# Side-chain mutations in a minibinder against 6-carboxy-5,6,7,8-tetrahydropterin synthase

The target is 6-carboxy-5,6,7,8-tetrahydropterin synthase from Pseudomonadota.

Target sequence: MGFTITRQIGIDAGHRIASHGSKCRHLHGHRYLVEACCRTSTGKLRDQGEQAGMVLDFGFLKEEMMAHVDAPCDHGLILDLADHPVLSLFTPTGMAFEDWLERLSVEVREQGHVETSETLLDQKLYIVPFPPTAEWLAKHWFERLAPAVRRRSDGLAILDHVTVWETPNCQATYRDTGAA

Starting binder sequence: GDDDDNDRRRKAIKLLLSAAFSAADDSDDFDDDDDDDDDDDDESESFLAFMVLKFYKSNGDLVIEVLREILRERQ

All structures and changes in binding described here are computational predictions, and none has been checked by experiment.

## 1. Variant A23L

A23L is predicted to bind about as well as the starting design, which remains the running best. Ala23, in the binder's first helix, lies against target Gly29 and His30 and shares a backbone hydrogen bond with Gly29. Leucine additionally reaches target Asp12 and Arg31, but that bond disappears, as does one from binder Asp26 to target His30. The gains and losses may cancel.

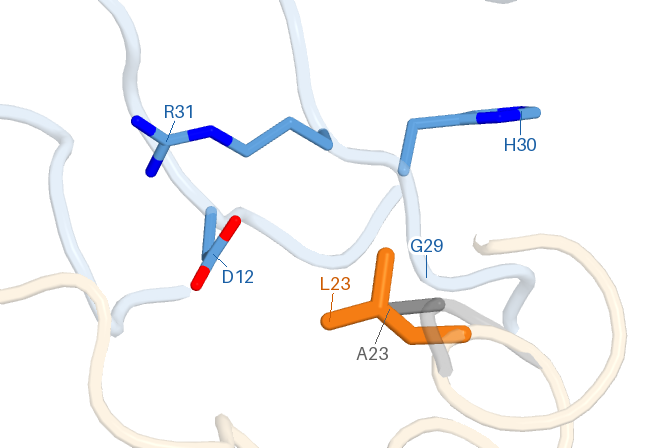
A23L with target Asp12, Gly29, His30 and Arg31, showing the old side chain in gray, the new in orange and target residues in blue. Only one of the repeated predictions is pictured each time, with dashes for its possible hydrogen bonds; some don't hold up in repeat predictions, and the text doesn't count them.

## 2. Variant L16Q+D37T

L16Q+D37T leaves predicted binding essentially unchanged and is not kept. In the first helix, binder Leu16 touches target Leu77, Phe90 and Gln123. Glutamine gives up Phe90 but hydrogen-bonds to Gln123, plausibly an even trade, while binder Lys54 moves its hydrogen bond from Gln123 to the backbone of target Asp122. In the binder's loop, Asp37 only grazes the target, and threonine finds no lasting partner.

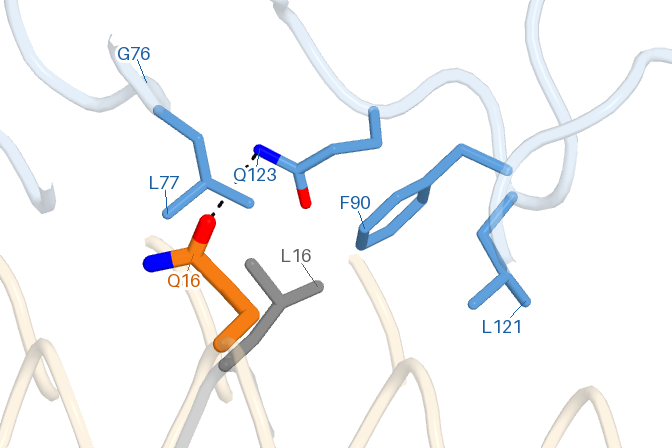
L16Q with target Leu77, Phe90, Leu121 and Gln123.

## 3. Variant R8Y+A23H

R8Y+A23H is predicted to bind worse and is dropped. Binder Arg8, in the first helix, hydrogen-bonds to the backbone of target Leu89 and Thr91 and rests against Leu89 and Leu120. Tyrosine lacks arginine's several hydrogen-bond donors, and histidine at binder position 23 may crowd target Gly29. Either could be responsible, since the variant cannot be placed reliably on the target.

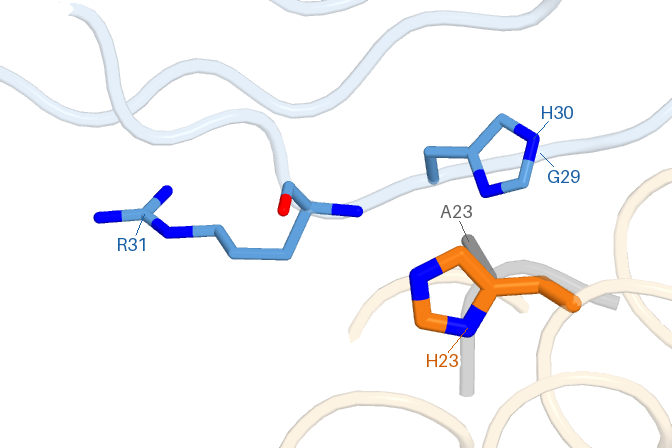
A23H beside target Gly29, His30 and Arg31.

## 4. Variant L15E+K54A

With L15E+K54A, the design is predicted to bind worse, so the running best stands. Binder Leu15, in the first helix, sits among target Cys24, Leu27, Val86 and Phe90, a nonpolar patch where a carboxylate would probably be costly to bury. In the second helix, alanine cannot reproduce the hydrogen bond from binder Lys54 to target Gln123. The modelled complex is uncertain, and the two effects cannot be separated.

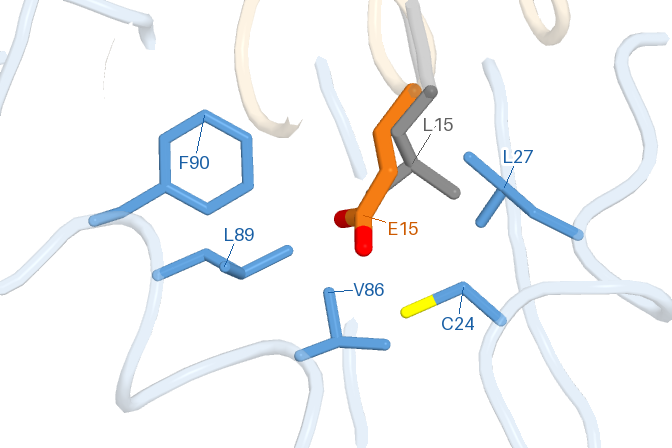
L15E, laid onto the earlier design's pose, with target Cys24, Leu27, Val86, Leu89 and Phe90.

## 5. Variant F30E+F50W

F30E+F50W is predicted to bind much like the running best and is set aside. Phe30, in the binder's loop, touches target Leu33, Thr167 and Pro168, whereas glutamate holds none of them. In the second helix, binder Trp50 meets target His75 just as Phe50 does. The loop contacts therefore seem dispensable, unless the tryptophan compensates for their loss.

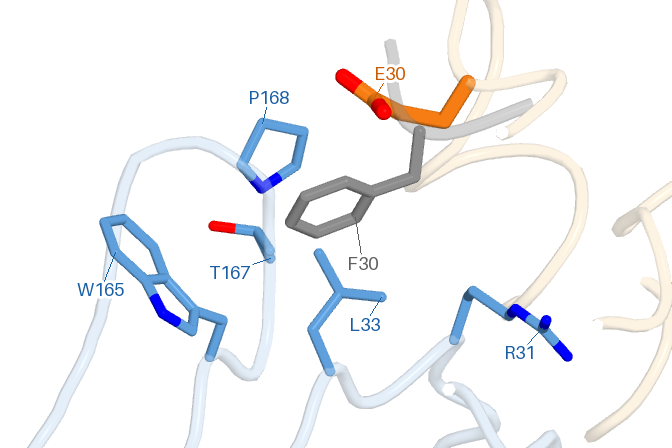
F30E near target Leu33, Thr167 and Pro168.

## 6. Variant D40V+K54Y

The pair D40V+K54Y is predicted to bind worse and is discarded. Binder Asp40, in the loop, has no persistent partner on the target, so suspicion falls on replacing the flexible Lys54, which bonds to target Gln123, with a bulky ring. This remains tentative, because the variant has no dependable modelled placement and valine could also alter the loop.

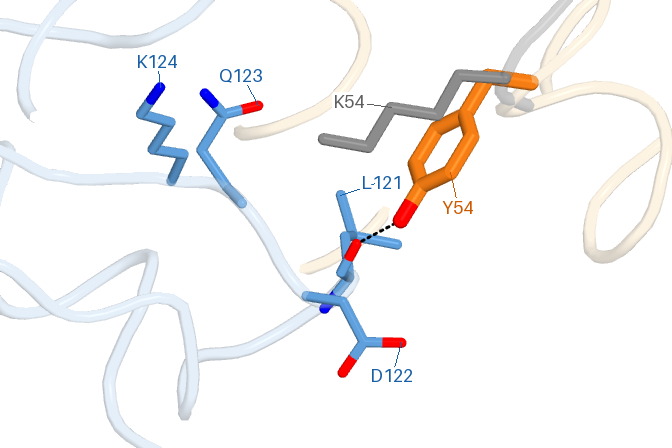
K54Y with target Leu121, Asp122, Gln123 and Lys124.

## 7. Variant D40N

D40N makes no appreciable difference to predicted binding and is not retained. Neither aspartate nor its neutral counterpart asparagine engages the target consistently from this position in the binder's loop, which suggests that the charge matters little.

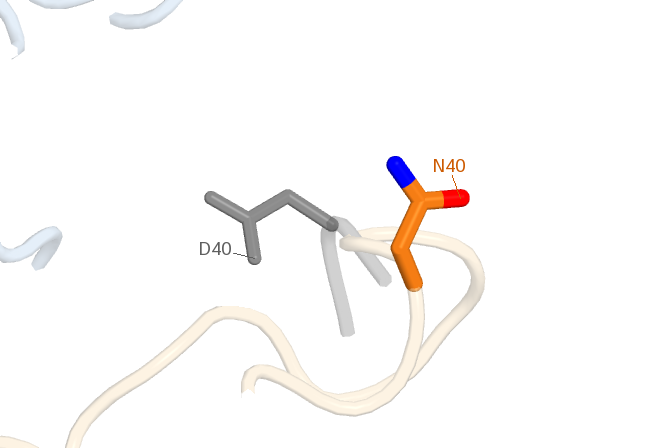
D40N, with the old binder laid onto the new pose and no target residue close enough to draw.

## 8. Variant D39Q

Predicted binding stays level with D39Q, and the starting design remains the running best. Binder Asp39 brushes target Arg7 and Lys62 from the loop, and glutamine keeps no regular contact. Although the original charges are complementary, the encounter is probably too marginal to contribute much.

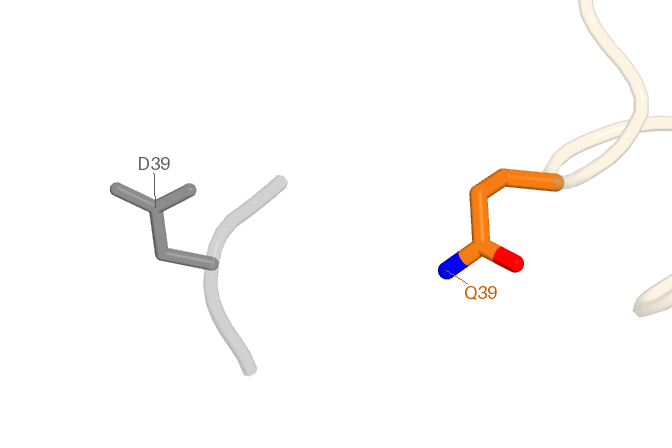
D39Q, with the old binder laid onto the new pose and no target residue within drawing range.

## 9. Variant L16V

L16V is predicted to bind far better and becomes the running best. Binder Val16 retains target Phe90 and Gln123 but no longer reaches Leu77. The shorter nonpolar side chain may let the first helix seat more comfortably, though the contacts alone do not explain so large a gain. Binder Lys54 also switches from target Gln123 to the Asp122 backbone, but the same switch accompanies L16Q+D37T without benefit.

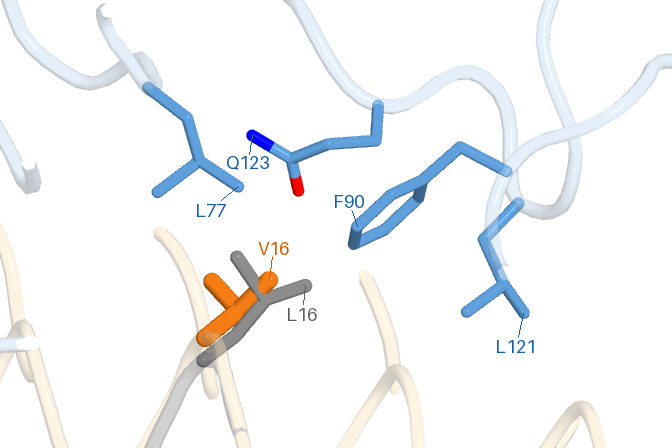
L16V among target Leu77, Phe90, Leu121 and Gln123.

## 10. Variant F30Y

Added to the Val16 design, F30Y is predicted to bind about equally well and is not adopted. Binder Tyr30 keeps the phenylalanine's contacts with target Arg31, Leu33 and Pro168 and adds hydrogen bonds to the backbone of Arg31 and Thr167. These may merely replace bonds to water, leaving little net gain.

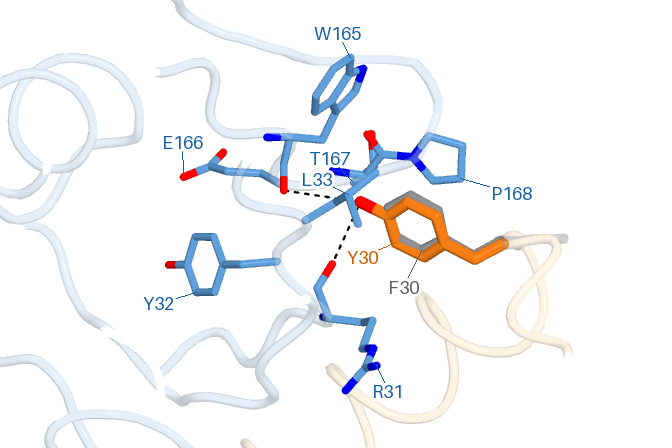
F30Y with target Arg31, Leu33, Thr167 and Pro168.

## 11. Variant V16F

V16F is predicted to bind worse, so valine stays. The ring reaches target Leu27 and Leu77 as well as Phe90 and Gln123, but the binder is displaced. Its Arg8 and Ser22 lose hydrogen bonds to the backbone of target Ser88 and Gly29, respectively, and its Ile13 leaves target Leu121. The site appears to have little room for a large side chain.

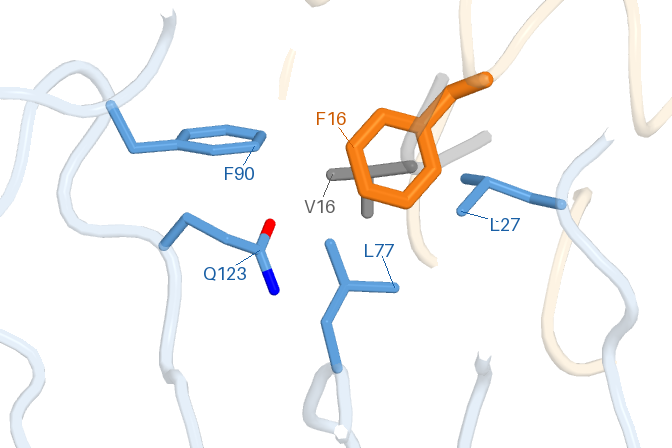
V16F among target Leu27, Leu77, Phe90 and Gln123.

## 12. Variant I13L+A19H

A binder carrying I13L+A19H is predicted to bind worse, and neither first-helix mutation is kept. Binder Leu13 preserves the contact with target Leu121. Where binder Ala19 touches target Leu27, histidine adds Gly14, Gly29 and Leu77 and bonds to the Gly14 backbone. The binder moves, however, and its Ser22 and Ala23 lose their hydrogen bonds to target Gly29. The rigid ring may fit awkwardly, although an effect of I13L cannot be excluded.

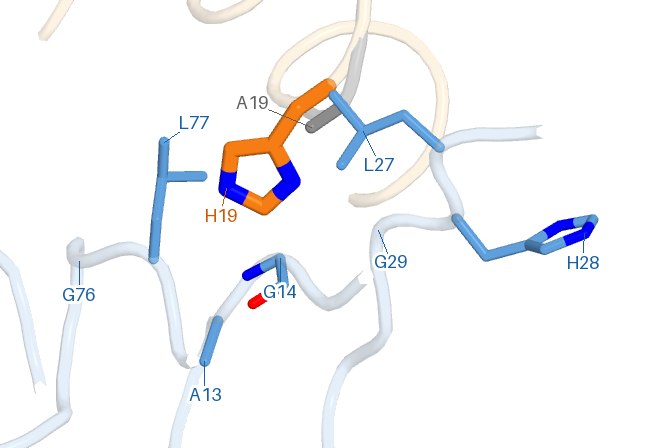
A19H with target Gly14, Leu27, Gly29 and Leu77.

## 13. Variant R9K

R9K has a negligible effect on predicted binding and is not carried forward. In the binder's first helix, both arginine and lysine lie along target Leu120 and Leu121, presumably through their similar hydrocarbon stems. A new hydrogen bond from the backbone of binder Asp38 to target Lys62 brings no evident advantage.

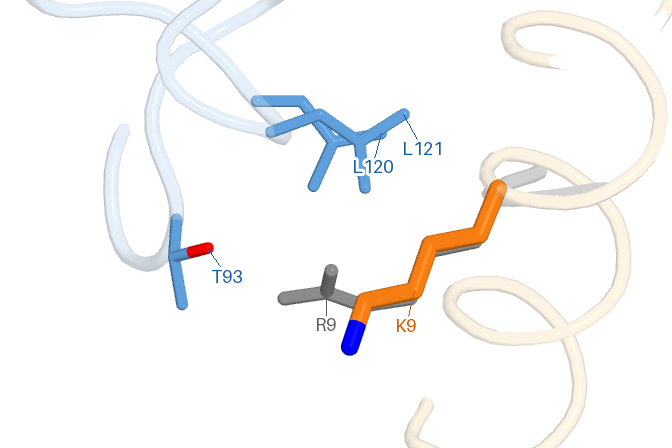
R9K beside target Thr93, Leu120 and Leu121.

## 14. Variant L15R

L15R is predicted to bind far worse and is rejected. Binder Leu15 nestles against target Leu27, Val86 and Phe90, whereas arginine abandons them and touches only Leu89. This single mutation suggests that the patch needs a nonpolar partner, a reading consistent with the glutamate in L15E+K54A.

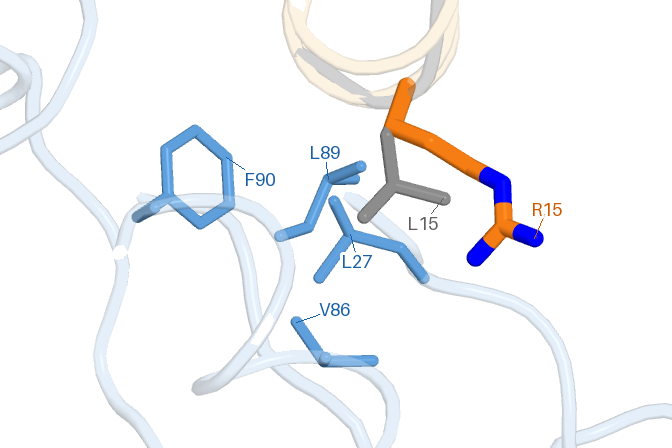
L15R with target Leu27, Val86, Leu89 and Phe90.

## 15. Variant F30W

F30W is predicted to bind neither better nor worse, leaving the running best in place. Binder Trp30 keeps the phenylalanine's contacts and adds target Trp165. With glutamate, tyrosine and tryptophan all tolerated, this loop position appears to contribute little.

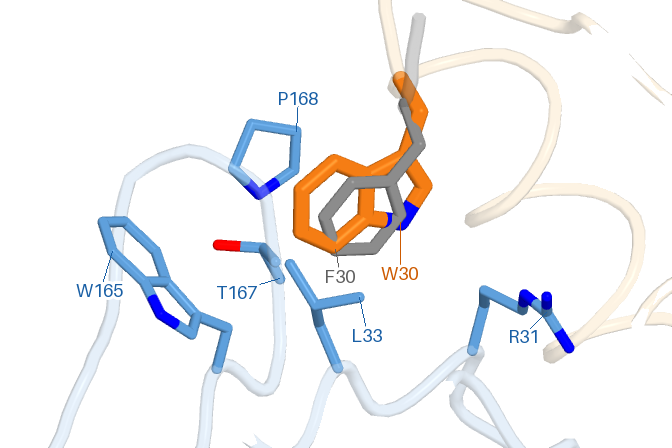
F30W near target Arg31, Leu33, Trp165, Thr167 and Pro168.

## 16. Variant A19M+K54H

A19M+K54H is predicted to bind better and becomes the running best. Binder Met19 extends beyond target Leu27 to Gly14, His28 and Gly29, perhaps because a flexible chain adapts where a histidine ring cannot. Binder His54 keeps the bond to the target Asp122 backbone and adds one to that of Leu121. These gains apparently outweigh binder Val16 losing target Gln123 and binder Ser22 losing target Gly29, but neither mutation can be credited alone.

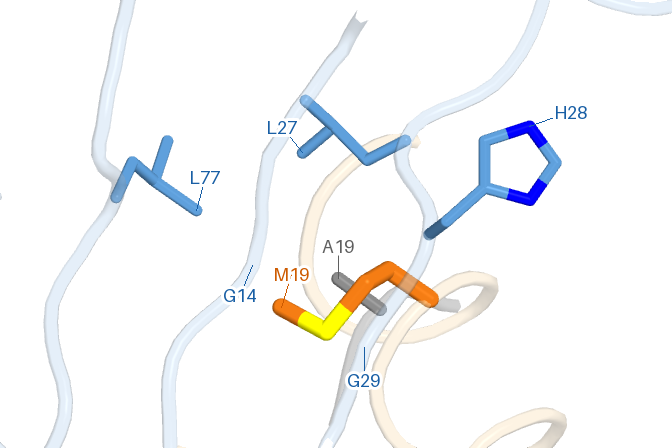
A19M with target Gly14, Leu27, His28, Gly29 and Leu77.

## The final design and what the predictions favor

The best design overall carries L16V+A19M+K54H. It is predicted to bind far better than the starting design, and its interface is modelled with confidence.

Final binder sequence: GDDDDNDRRRKAIKLVLSMAFSAADDSDDFDDDDDDDDDDDDESESFLAFMVLHFYKSNGDLVIEVLREILRERQ

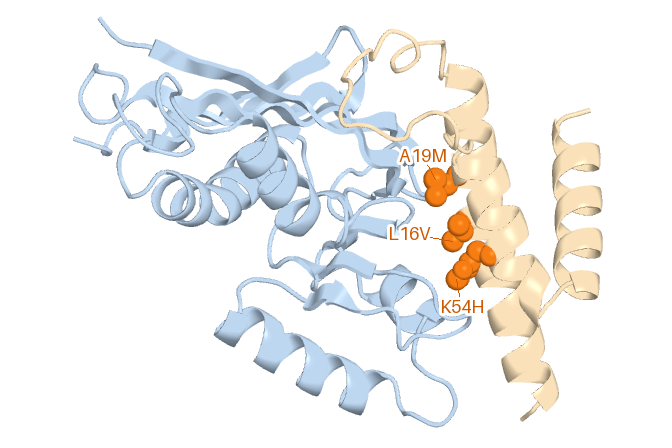
The whole final complex, with the target in pale blue, the binder in pale orange and side chains that differ from the start as orange spheres.

The predictions favor a first helix that presents well-fitted nonpolar side chains to target Leu27, Val86 and Phe90. The clearest preferences are leucine at binder position 15 and the compact valine at 16, with Ala12 alongside them. Nearby, binder Arg8 bonds to the target backbone at Ser88, Leu89 and Thr91, while binder Ile13 and either arginine or lysine at position 9 cover target Leu121.

A flexible methionine at binder position 19 and a hydrogen-bonding histidine at 54 are favored as a pair, and alanine suffices at 23. The second helix also sets binder Phe47 and Phe50 against target His75, and binder Phe55 against target Leu121, although their individual contributions are untested.

The predictions argue against charge at binder position 15 and aromatic bulk at 16. Less certainly, since these appear only in paired mutations, they disfavor tyrosine at 8, histidine at 19 or 23, and alanine or tyrosine at 54. Mutations at loop positions 30, 37, 39 and 40 bring no predicted gain. Added contacts seem to help on this target only when the binder's helices stay well seated.